Reshaping a nanobody against the ribonuclease VapC

A glutamine on a surface loop is the landmark of our site on VapC, a ribonuclease from a Flavobacteriales bacterium. Beside it lie a hydrophobic patch and a run of charged residues.

Here is the target: MSGESLVLDTNVALFLLRGDRSAADAIAGQRVVISFITYMELLSKPGMSRAETKAVTAFVNEWPMIELDARIMEEAIRLRKTYRLKIPDAIVAATALTQQIPLLTADGDFERIKDEVAVLMYEV

And here is the starting nanobody: QVQLVETGGGLVQPGGSLRLSCTASGFEFSKRMMTWYRQAPGKQRELVAVINADGTSTNYTDSVRGRFTISRDNTKNMVYLQMNSLKPEDTAVYYCNVQGYRSWGQGTQVTVSS

Computed backbone of the complex, before any changes:
């Protein structure tokens, strides 16, 4: 639990699953975690074959997952109301906030929360 | 009450160096991630660097990577930003911040001009 360096959003996690070198470089030498909502999004993609599901499951299980608890839920509600975030984004942001680590994302919607949550933008 | 006081700004020539300091109080400093932001005239405040609670992990926005170094001293409740190879584009008011609080100090002005 201690020493976690970055929360990933779903898009960055997908780039890593596809072997994207830029994404691998962005997390090099750091510990990464995902929220439970990112876990759900990665494993619930419609149209995944049985083989794809097995591969994604194995890969994602190598990352620590931060489950929803009362503290994350309370912060997600507040962040959604304050910044008008979609619920999945609010949960990801609340996870980064409560864990006291930055969020690595490709989603520009997280620019809204930069005064409160440290957001590192992944591009390319 | 959270207080953040930035010092160390000034006027410097391109290629020069400055070291910014931030004194923090009113929260458990050693348990919180600390961040430097900057705001140039007419622009939104942008993230510059982050450092985790025990100082073992850092990250930077791309425009400063390799030139700026964030560090902290948990015995003094201080965060630092060593800025090297300064460029005119680095001209801004610099602010430190603690994640989860919407309070800001006065900041410290950095001006890079020939």
């Amino acid at each position: 639990m201690s020493g976690e360096s970055l929360v990933l959003d779903t898009n960055v996690a997908l780039f890593l699953l596809r072997g994207d070198r830029s994404a691998a470089d962005a997390i090099a030498g750091q510990r990464v975690v995902i929220s439970f909502i990112t876990y759900m999004e990665l494993l619930s993609k419609p149209g995944m074959s049985r083989a794809e599901t097995k591969a994604v499951t194995a890969f994602v299980n190598e990352w620590p997952m931060i489950e929803l608890d009362a503290r994350i839920m309370e912060e997600a509600i507040r962040l959604r109301k304050t910044y008008r975030l979609k619920i999945p984004d609010a949960i990801v942001a609340a996870t980064a906030l409560t864990q006291q680590i930055p969020l690595l994302t490709a989603d520009g919607d997280f620019e809204r929360i930069k005064d409160e949550v440290a957001v590192l933008m992944y591009e390319v | 009450q959270v207080q953040l006081v930035e010092t160390g700004g000034g006027l410097v020539q391109p290629g020069g160096s400055l070291r910014l300091s931030c004194t923090a109080s009113g929260f458990e400093f050693s348990k919180r991630m600390m961040t430097w932001y900057r705001q140039a005239p007419g622009k939104q405040r942008e993230l510059v660097a982050v450092i985790n609670a025990d100082g073992t992990s850092t990250n930077y926005t791309d425009s400063v990577r390799g030139r700026f170094t964030i560090s902290r001293d948990n015995t003094k409740n201080m965060v630092y930003l060593q800025m090297n190879s300064l460029k005119p584009e680095d001209t801004a008011v610099y602010y430190c911040n603690v994640q989860g609080y919407r309070s800001w100090g006065q900041g410290t002005q950095v001006t890079v001009s020939s």

Every structure and outcome you will meet was computed, and none was confirmed by experiment. Numbering runs sequentially along each chain, with no antibody scheme.

At the start, the binder's CDR1 met that glutamine, Gln100, while CDR3 and the framework lay along the target's Lys114 to Ala118. Each design was made from the best design so far and compared with it for predicted binding.

1. We begin with R102P, in CDR3, where the binder's arginine rested against the target's Glu116. This was expected to hurt badly. The nanobody could not be placed reliably; perhaps it missed a positive charge beside the glutamate, or proline distorted the loop.

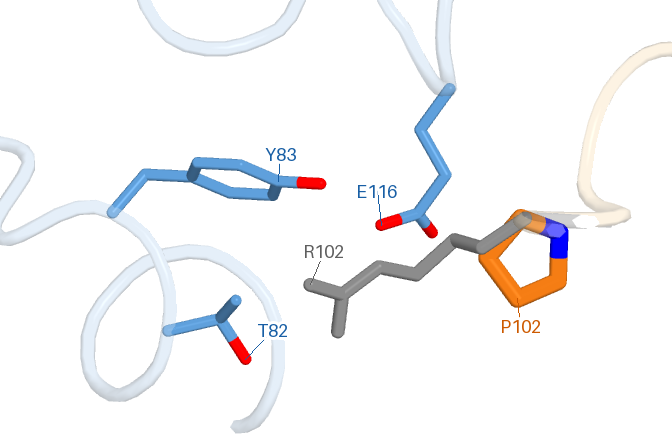
R102P overlaid on the earlier pose, with the old side chain gray, the new one orange, and target Thr82, Tyr83 and Glu116 blue. In every panel, a dashed line is a polar contact in that particular model; only those that persist from model to model count as bonds in the text.

2. M33H/R102Q replaced that arginine along with CDR1's Met33, which lay against the target's Gln100 and Ile101 and hydrogen-bonded to Gln100 through its backbone. The pair was expected to hurt greatly, and its placement was uncertain. Lost hydrophobic contact or lost charge could be responsible.

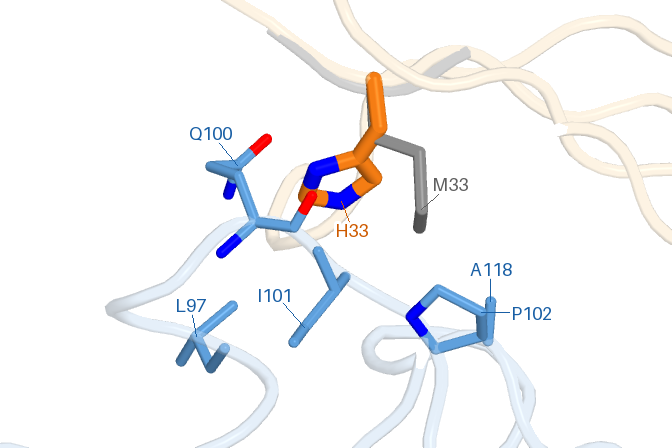
M33H overlaid on the earlier pose, near target Gln100, Ile101 and Pro102.

3. In CDR2, S57R replaced a serine that grazed the target's Ser5. It was expected to hurt. No dependable pose emerged, so we can only guess that arginine was too bulky beside the target's N-terminal strand.

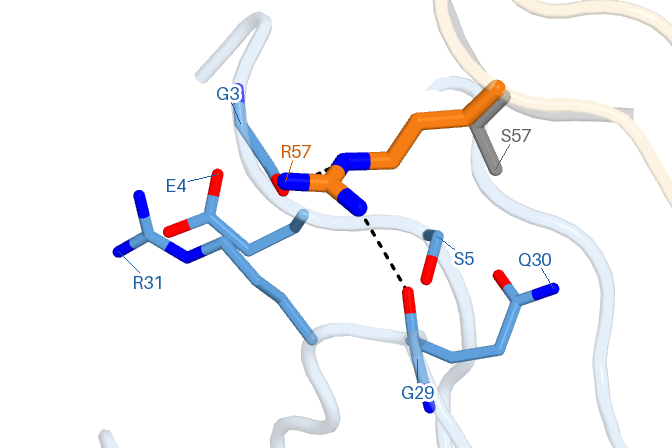
S57R with target Gly3, Glu4, Ser5 and Gln30.

4. M33L changed only the methionine lying against the target's Gln100 and Ile101. This substitution was expected to help greatly, and it was carried forward. Leucine kept the old contacts and added the target's Pro102, while binder Leu47 reached target Leu120 and binder Gln99 met target Gln100. The branched side chain probably fitted the hydrophobic patch better than flexible methionine.

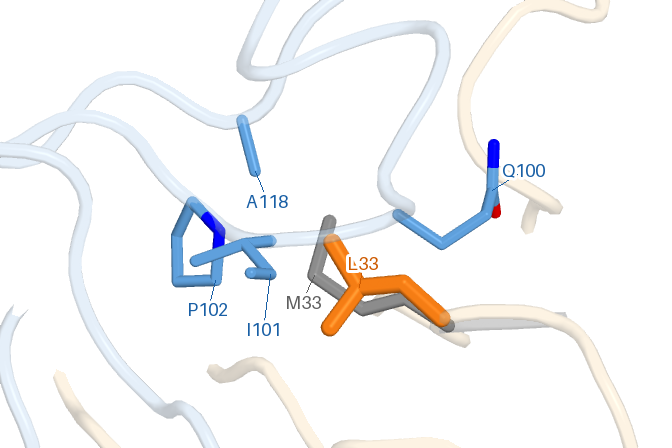
M33L with target Gln100, Ile101, Pro102 and Ala118.

5. With Leu33 in the binder, R102P again removed the arginine beside the target's Glu116. It was expected to hurt severely and left no trustworthy pose. Apparently leucine could not compensate for proline in CDR3.

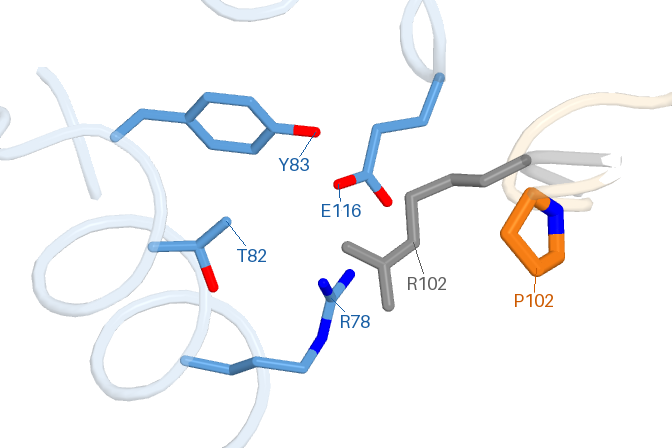
R102P overlaid on the earlier pose, near target Arg78, Tyr83 and Glu116.

6. N52S/R102P combined that proline, opposite the target's Glu116, with the shortening of a CDR2 asparagine that brushed the target's Glu4. Together they were expected to hurt badly. The pose was unresolved, and since proline alone had done similar damage, we learned little about the serine.

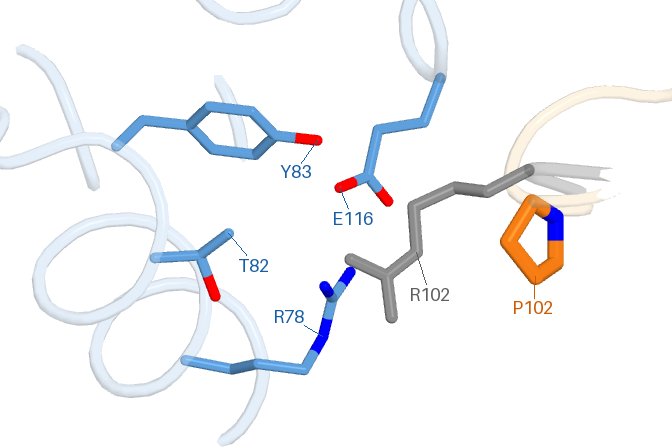
R102P from this pair, overlaid on the earlier pose beside target Thr82, Tyr83 and Glu116.

7. Y101F took the hydroxyl off a CDR3 tyrosine that only skimmed the target's Asp115. It was expected to make little difference and was not kept. Phenylalanine lightly touched the target's Asp115 and Glu116, while binder Tyr37 and Asn97 picked up contacts with target Lys114 and Asp115, respectively. The hydroxyl seemed dispensable.

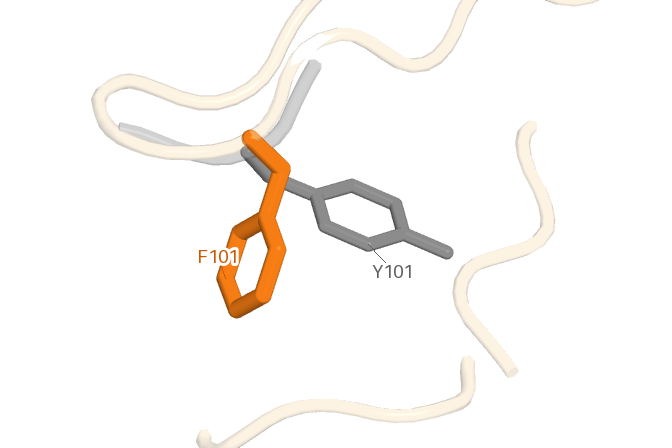
Y101F, with no target residue close enough to draw.

8. K31E/L33G reversed the charge of a CDR1 lysine that brushed the target's Gln100, and removed the leucine side chain covering the target's Gln100, Ile101 and Pro102. The pair was expected to help, and became the best design so far. Gly33 hardly reached Gln100, but the backbones of binder Glu31 and Ala53 now hydrogen-bonded to it. Binder Thr56 formed a backbone bond with target Gly3, and binder Val50 met target Ala118. In exchange, binder Asn59 left target Leu120, and binder Gln99 left target Ala96 and Leu97. The nanobody seemed to have resettled toward CDR2, though neither substitution can take the credit alone.

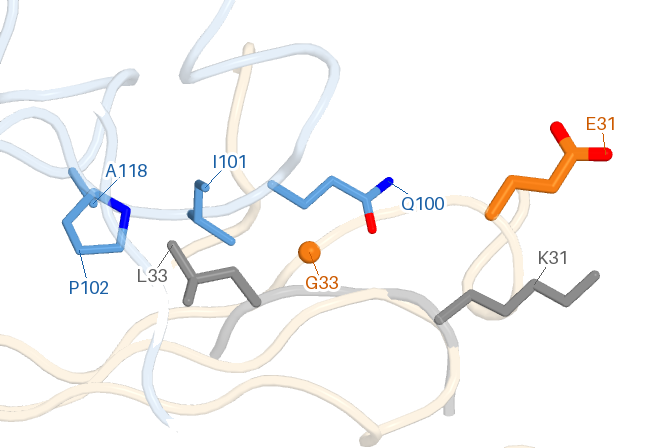
K31E/L33G with target Gln100, Ile101, Pro102 and Ala118.

9. G33S gave a small side chain to that glycine, which had scarcely touched the target's Gln100. It was expected to hurt greatly. Serine lay against Gln100 and hydrogen-bonded with it, but binder Glu31 and Ala53 lost their backbone bonds to that residue, and binder Asn59 returned to target Leu120. Serine plausibly undid the new seating without offering leucine's hydrophobic contact.

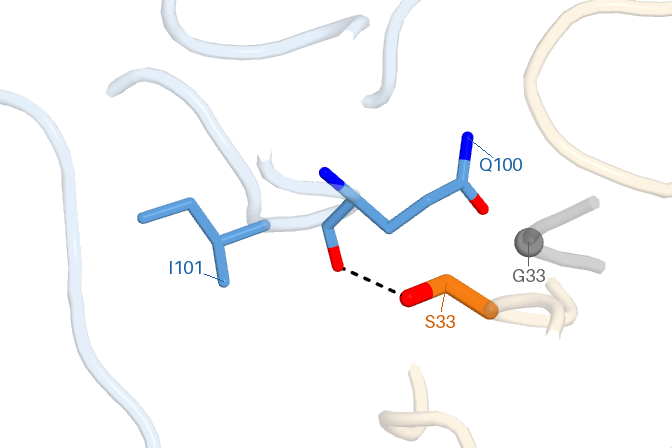
G33S with target Gln100 and Ile101.

10. Over in CDR3, Q99F replaced a glutamine that leaned on the target's Gln100. The change was expected to hurt badly, and no reliable pose was found. A rigid ring may not have fitted where the slimmer, polar glutamine sat.

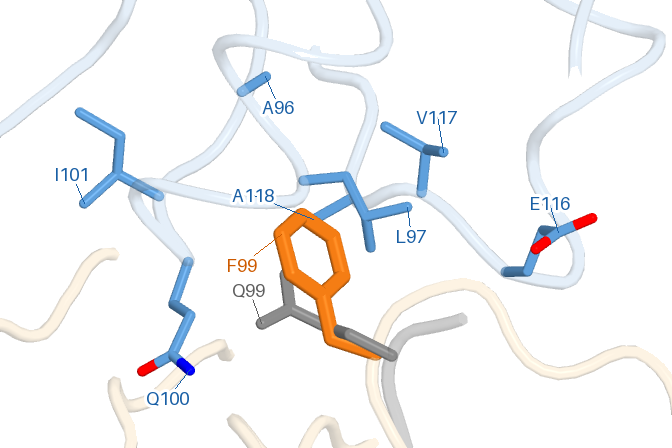
Q99F overlaid on the earlier pose, among target Leu97, Gln100, Val117 and Ala118.

11. V50T/T58G altered CDR2, where valine contacted the target's Pro102 and Ala118, and threonine paired backbone to backbone with the target's Gly3. This design was expected to hurt severely. Its placement was uncertain; a hydroxyl on the hydrophobic patch, a slackened backbone, or both might explain the loss.

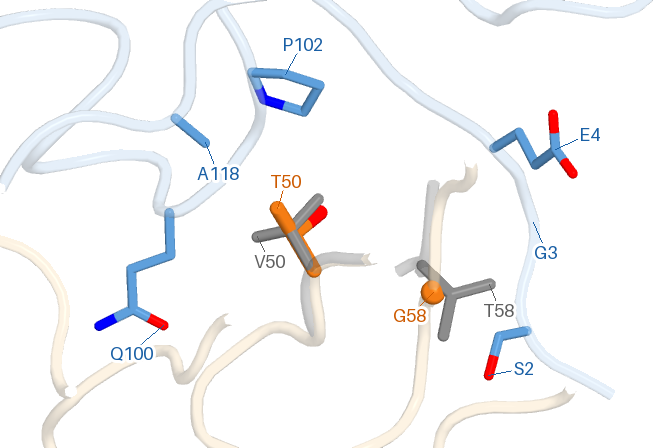
V50T/T58G overlaid on the earlier pose, near target Gly3, Pro102 and Ala118.

12. A53P replaced the CDR2 alanine whose backbone hydrogen-bonded to the target's Gln100. Proline was expected to hurt a great deal. It touched Gln100 without making that bond, binder Glu31 lost its bond there too, and binder Thr56 and Thr58 came unpaired from target Gly3. Proline has no amide hydrogen and restricts the backbone, which probably disrupted the network beyond what contacts gained elsewhere could repay.

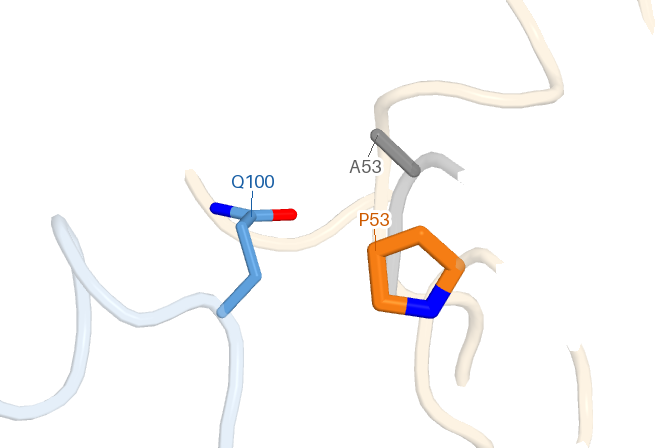
A53P beside target Gln100.

13. N59L/Y101F changed a CDR2 asparagine that hydrogen-bonded to the target's Gln30 and Ser5 backbone and rested on its Pro102, plus the tyrosine skimming its Asp115 and Glu116. The combination was expected to hurt badly and could not be placed with confidence. Because Y101F had been neutral in an earlier background, suspicion fell on leucine, whose side chain cannot hydrogen-bond.

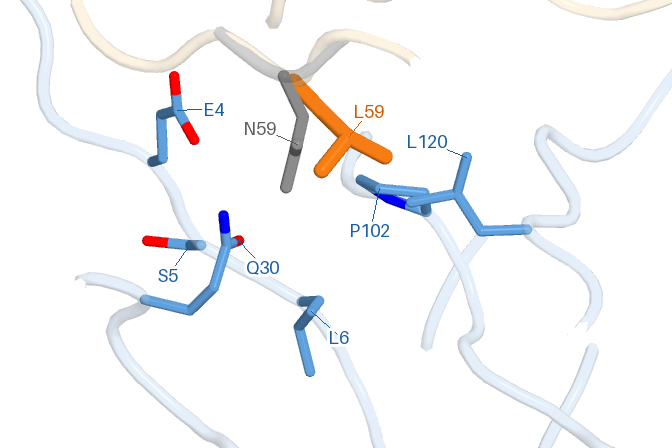
N59L overlaid on the earlier pose, near target Ser5, Gln30 and Pro102.

14. N59S/R102W shortened the asparagine bridging the target's Ser5 and Gln30, and put tryptophan in place of the arginine against its Glu116. These substitutions were expected to hurt greatly. Without a dependable pose, serine's shorter reach and tryptophan's uncharged bulk both remained possible causes.

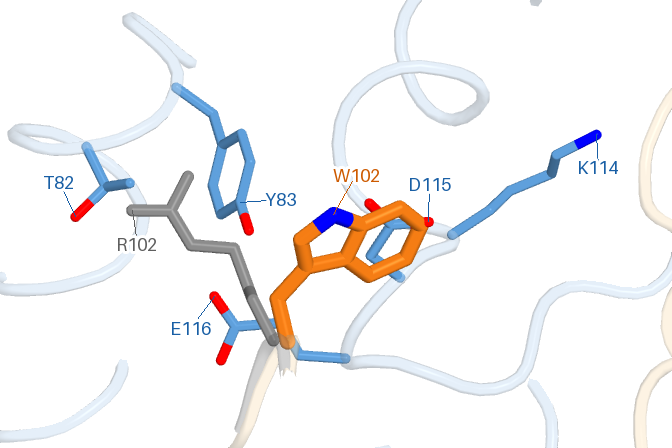
R102W overlaid on the earlier pose, near target Tyr83, Asp115 and Glu116.

15. N59D swapped an amide for a carboxylate at the binder position bonded to the target's Ser5 and Gln30. It was expected to hurt severely, and the pose became uncertain. Aspartate has nearly asparagine's shape, so the likely problem was its negative charge or its inability to donate a side-chain hydrogen bond.

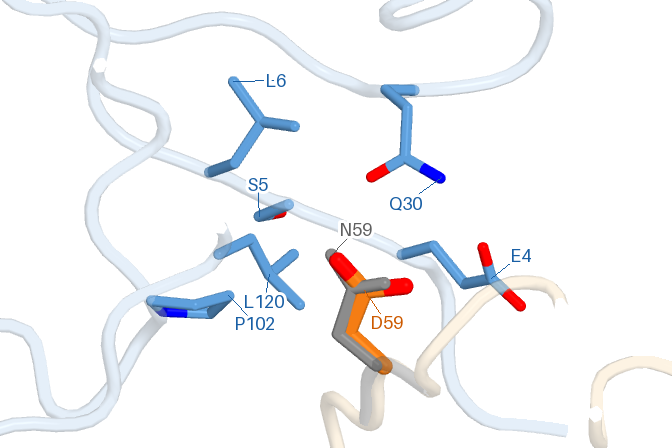
N59D overlaid on the earlier pose, near target Glu4, Ser5 and Gln30.

16. T35H/T58I replaced a CDR1 threonine that grazed the target's Ala118 and the CDR2 threonine paired with its Gly3. The design was expected to hurt badly. Histidine settled against Ala118, but isoleucine only brushed the target's Gly3 to Ser5, without the backbone bond, and binder Arg102 left target Glu116. Either larger side chain might have nudged the nanobody out of position.

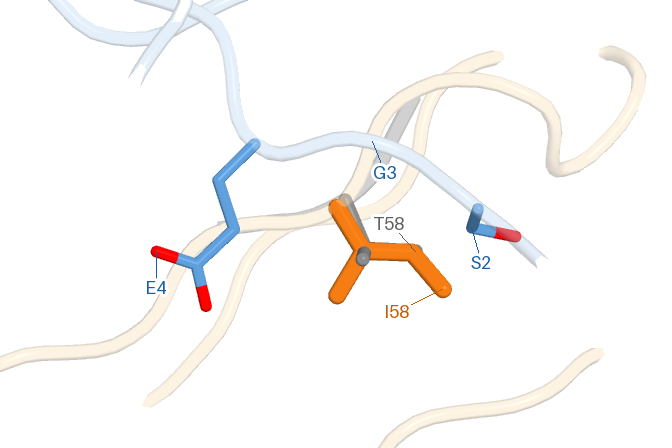
T58I with target Ser2, Gly3 and Glu4.

17. I51T/N52L changed neighbors in CDR2: an isoleucine with no consistent target contact, and an asparagine now lying against the target's Gln100. They were expected to hurt greatly, and gave no reliable placement. Threonine may have weakened the loop's internal support, or leucine may have suited the polar glutamine poorly.

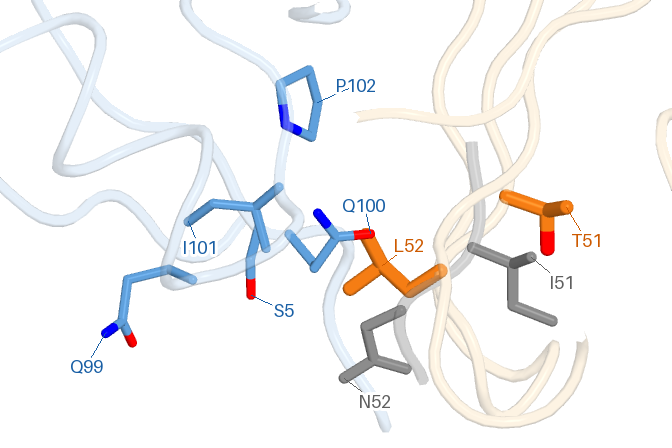
I51T/N52L overlaid on the earlier pose, near target Ser5, Gln100 and Ile101.

18. S57G removed a CDR2 side chain at a position in light contact with the target's Ser2, Gly3, Ser5 and Ile101. It was expected to hurt a great deal. Glycine grazed the target's Gly3 and Glu4. Some starting contacts returned, including binder Arg32's bond to target Gln100, but binder Glu31 and Ala53 lost theirs, and binder Val50 left target Ala118. Serine may have steadied CDR2 in a way that flexible glycine could not.

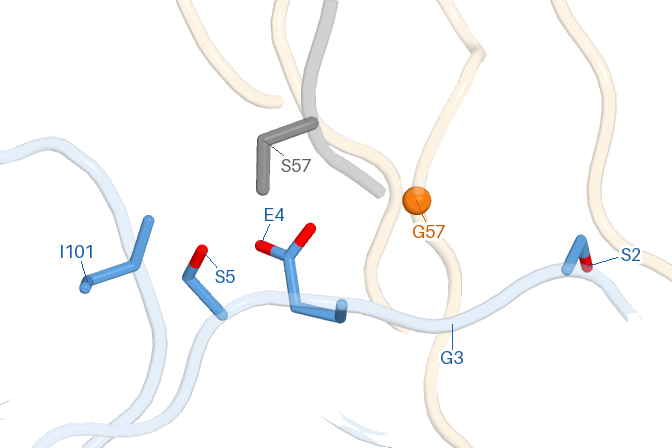
S57G with target Ser2, Gly3, Glu4, Ser5 and Ile101.

The best design overall was therefore design 8, reached by way of M33L and differing from the start by K31E/M33G. Those substitutions were expected to help greatly relative to the starting nanobody, and the interface was predicted with confidence.

Here is its sequence: QVQLVETGGGLVQPGGSLRLSCTASGFEFSERGMTWYRQAPGKQRELVAVINADGTSTNYTDSVRGRFTISRDNTKNMVYLQMNSLKPEDTAVYYCNVQGYRSWGQGTQVTVSS

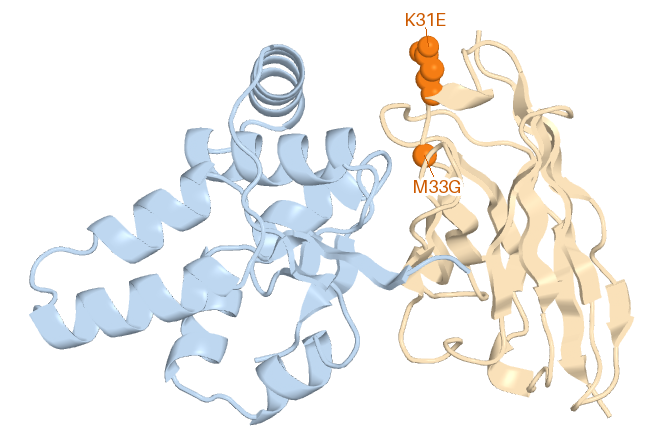
The whole final complex, with the target pale blue, the binder pale orange and the K31E/M33G positions as orange spheres.

So what does this target want? The predictions favored surrounding its Gln100, with backbone hydrogen bonds from binder positions 31 and 53 and contact from binder Asn52 and Gln99. At binder position 33, leucine beat methionine, and glycine paired with Glu31 did better still, whereas serine in glycine's place did much worse.

Along the target's N-terminal strand, they favored backbone pairing from binder Thr56 and Thr58, a small serine between them, and a neutral amide at position 59 to bridge target Ser5 and Gln30. Binder Arg65 added a salt bridge to target Glu4, while the binder's hydrophobic Leu47 and Val50 covered target Pro102, Ala118 and Leu120. The target's charged Lys114 to Glu116 was met by binder Tyr37, Asn97, Gly100, Arg102 and Trp104, of which only the arginine was varied.

The predictions argued against proline at binder positions 53 and 102, aspartate at 59, phenylalanine at 99, and arginine or glycine at 57. Above all, they favored preserving the backbone hydrogen bonds to the target's Gln100 and Gly3 over adding a local side-chain contact at their expense.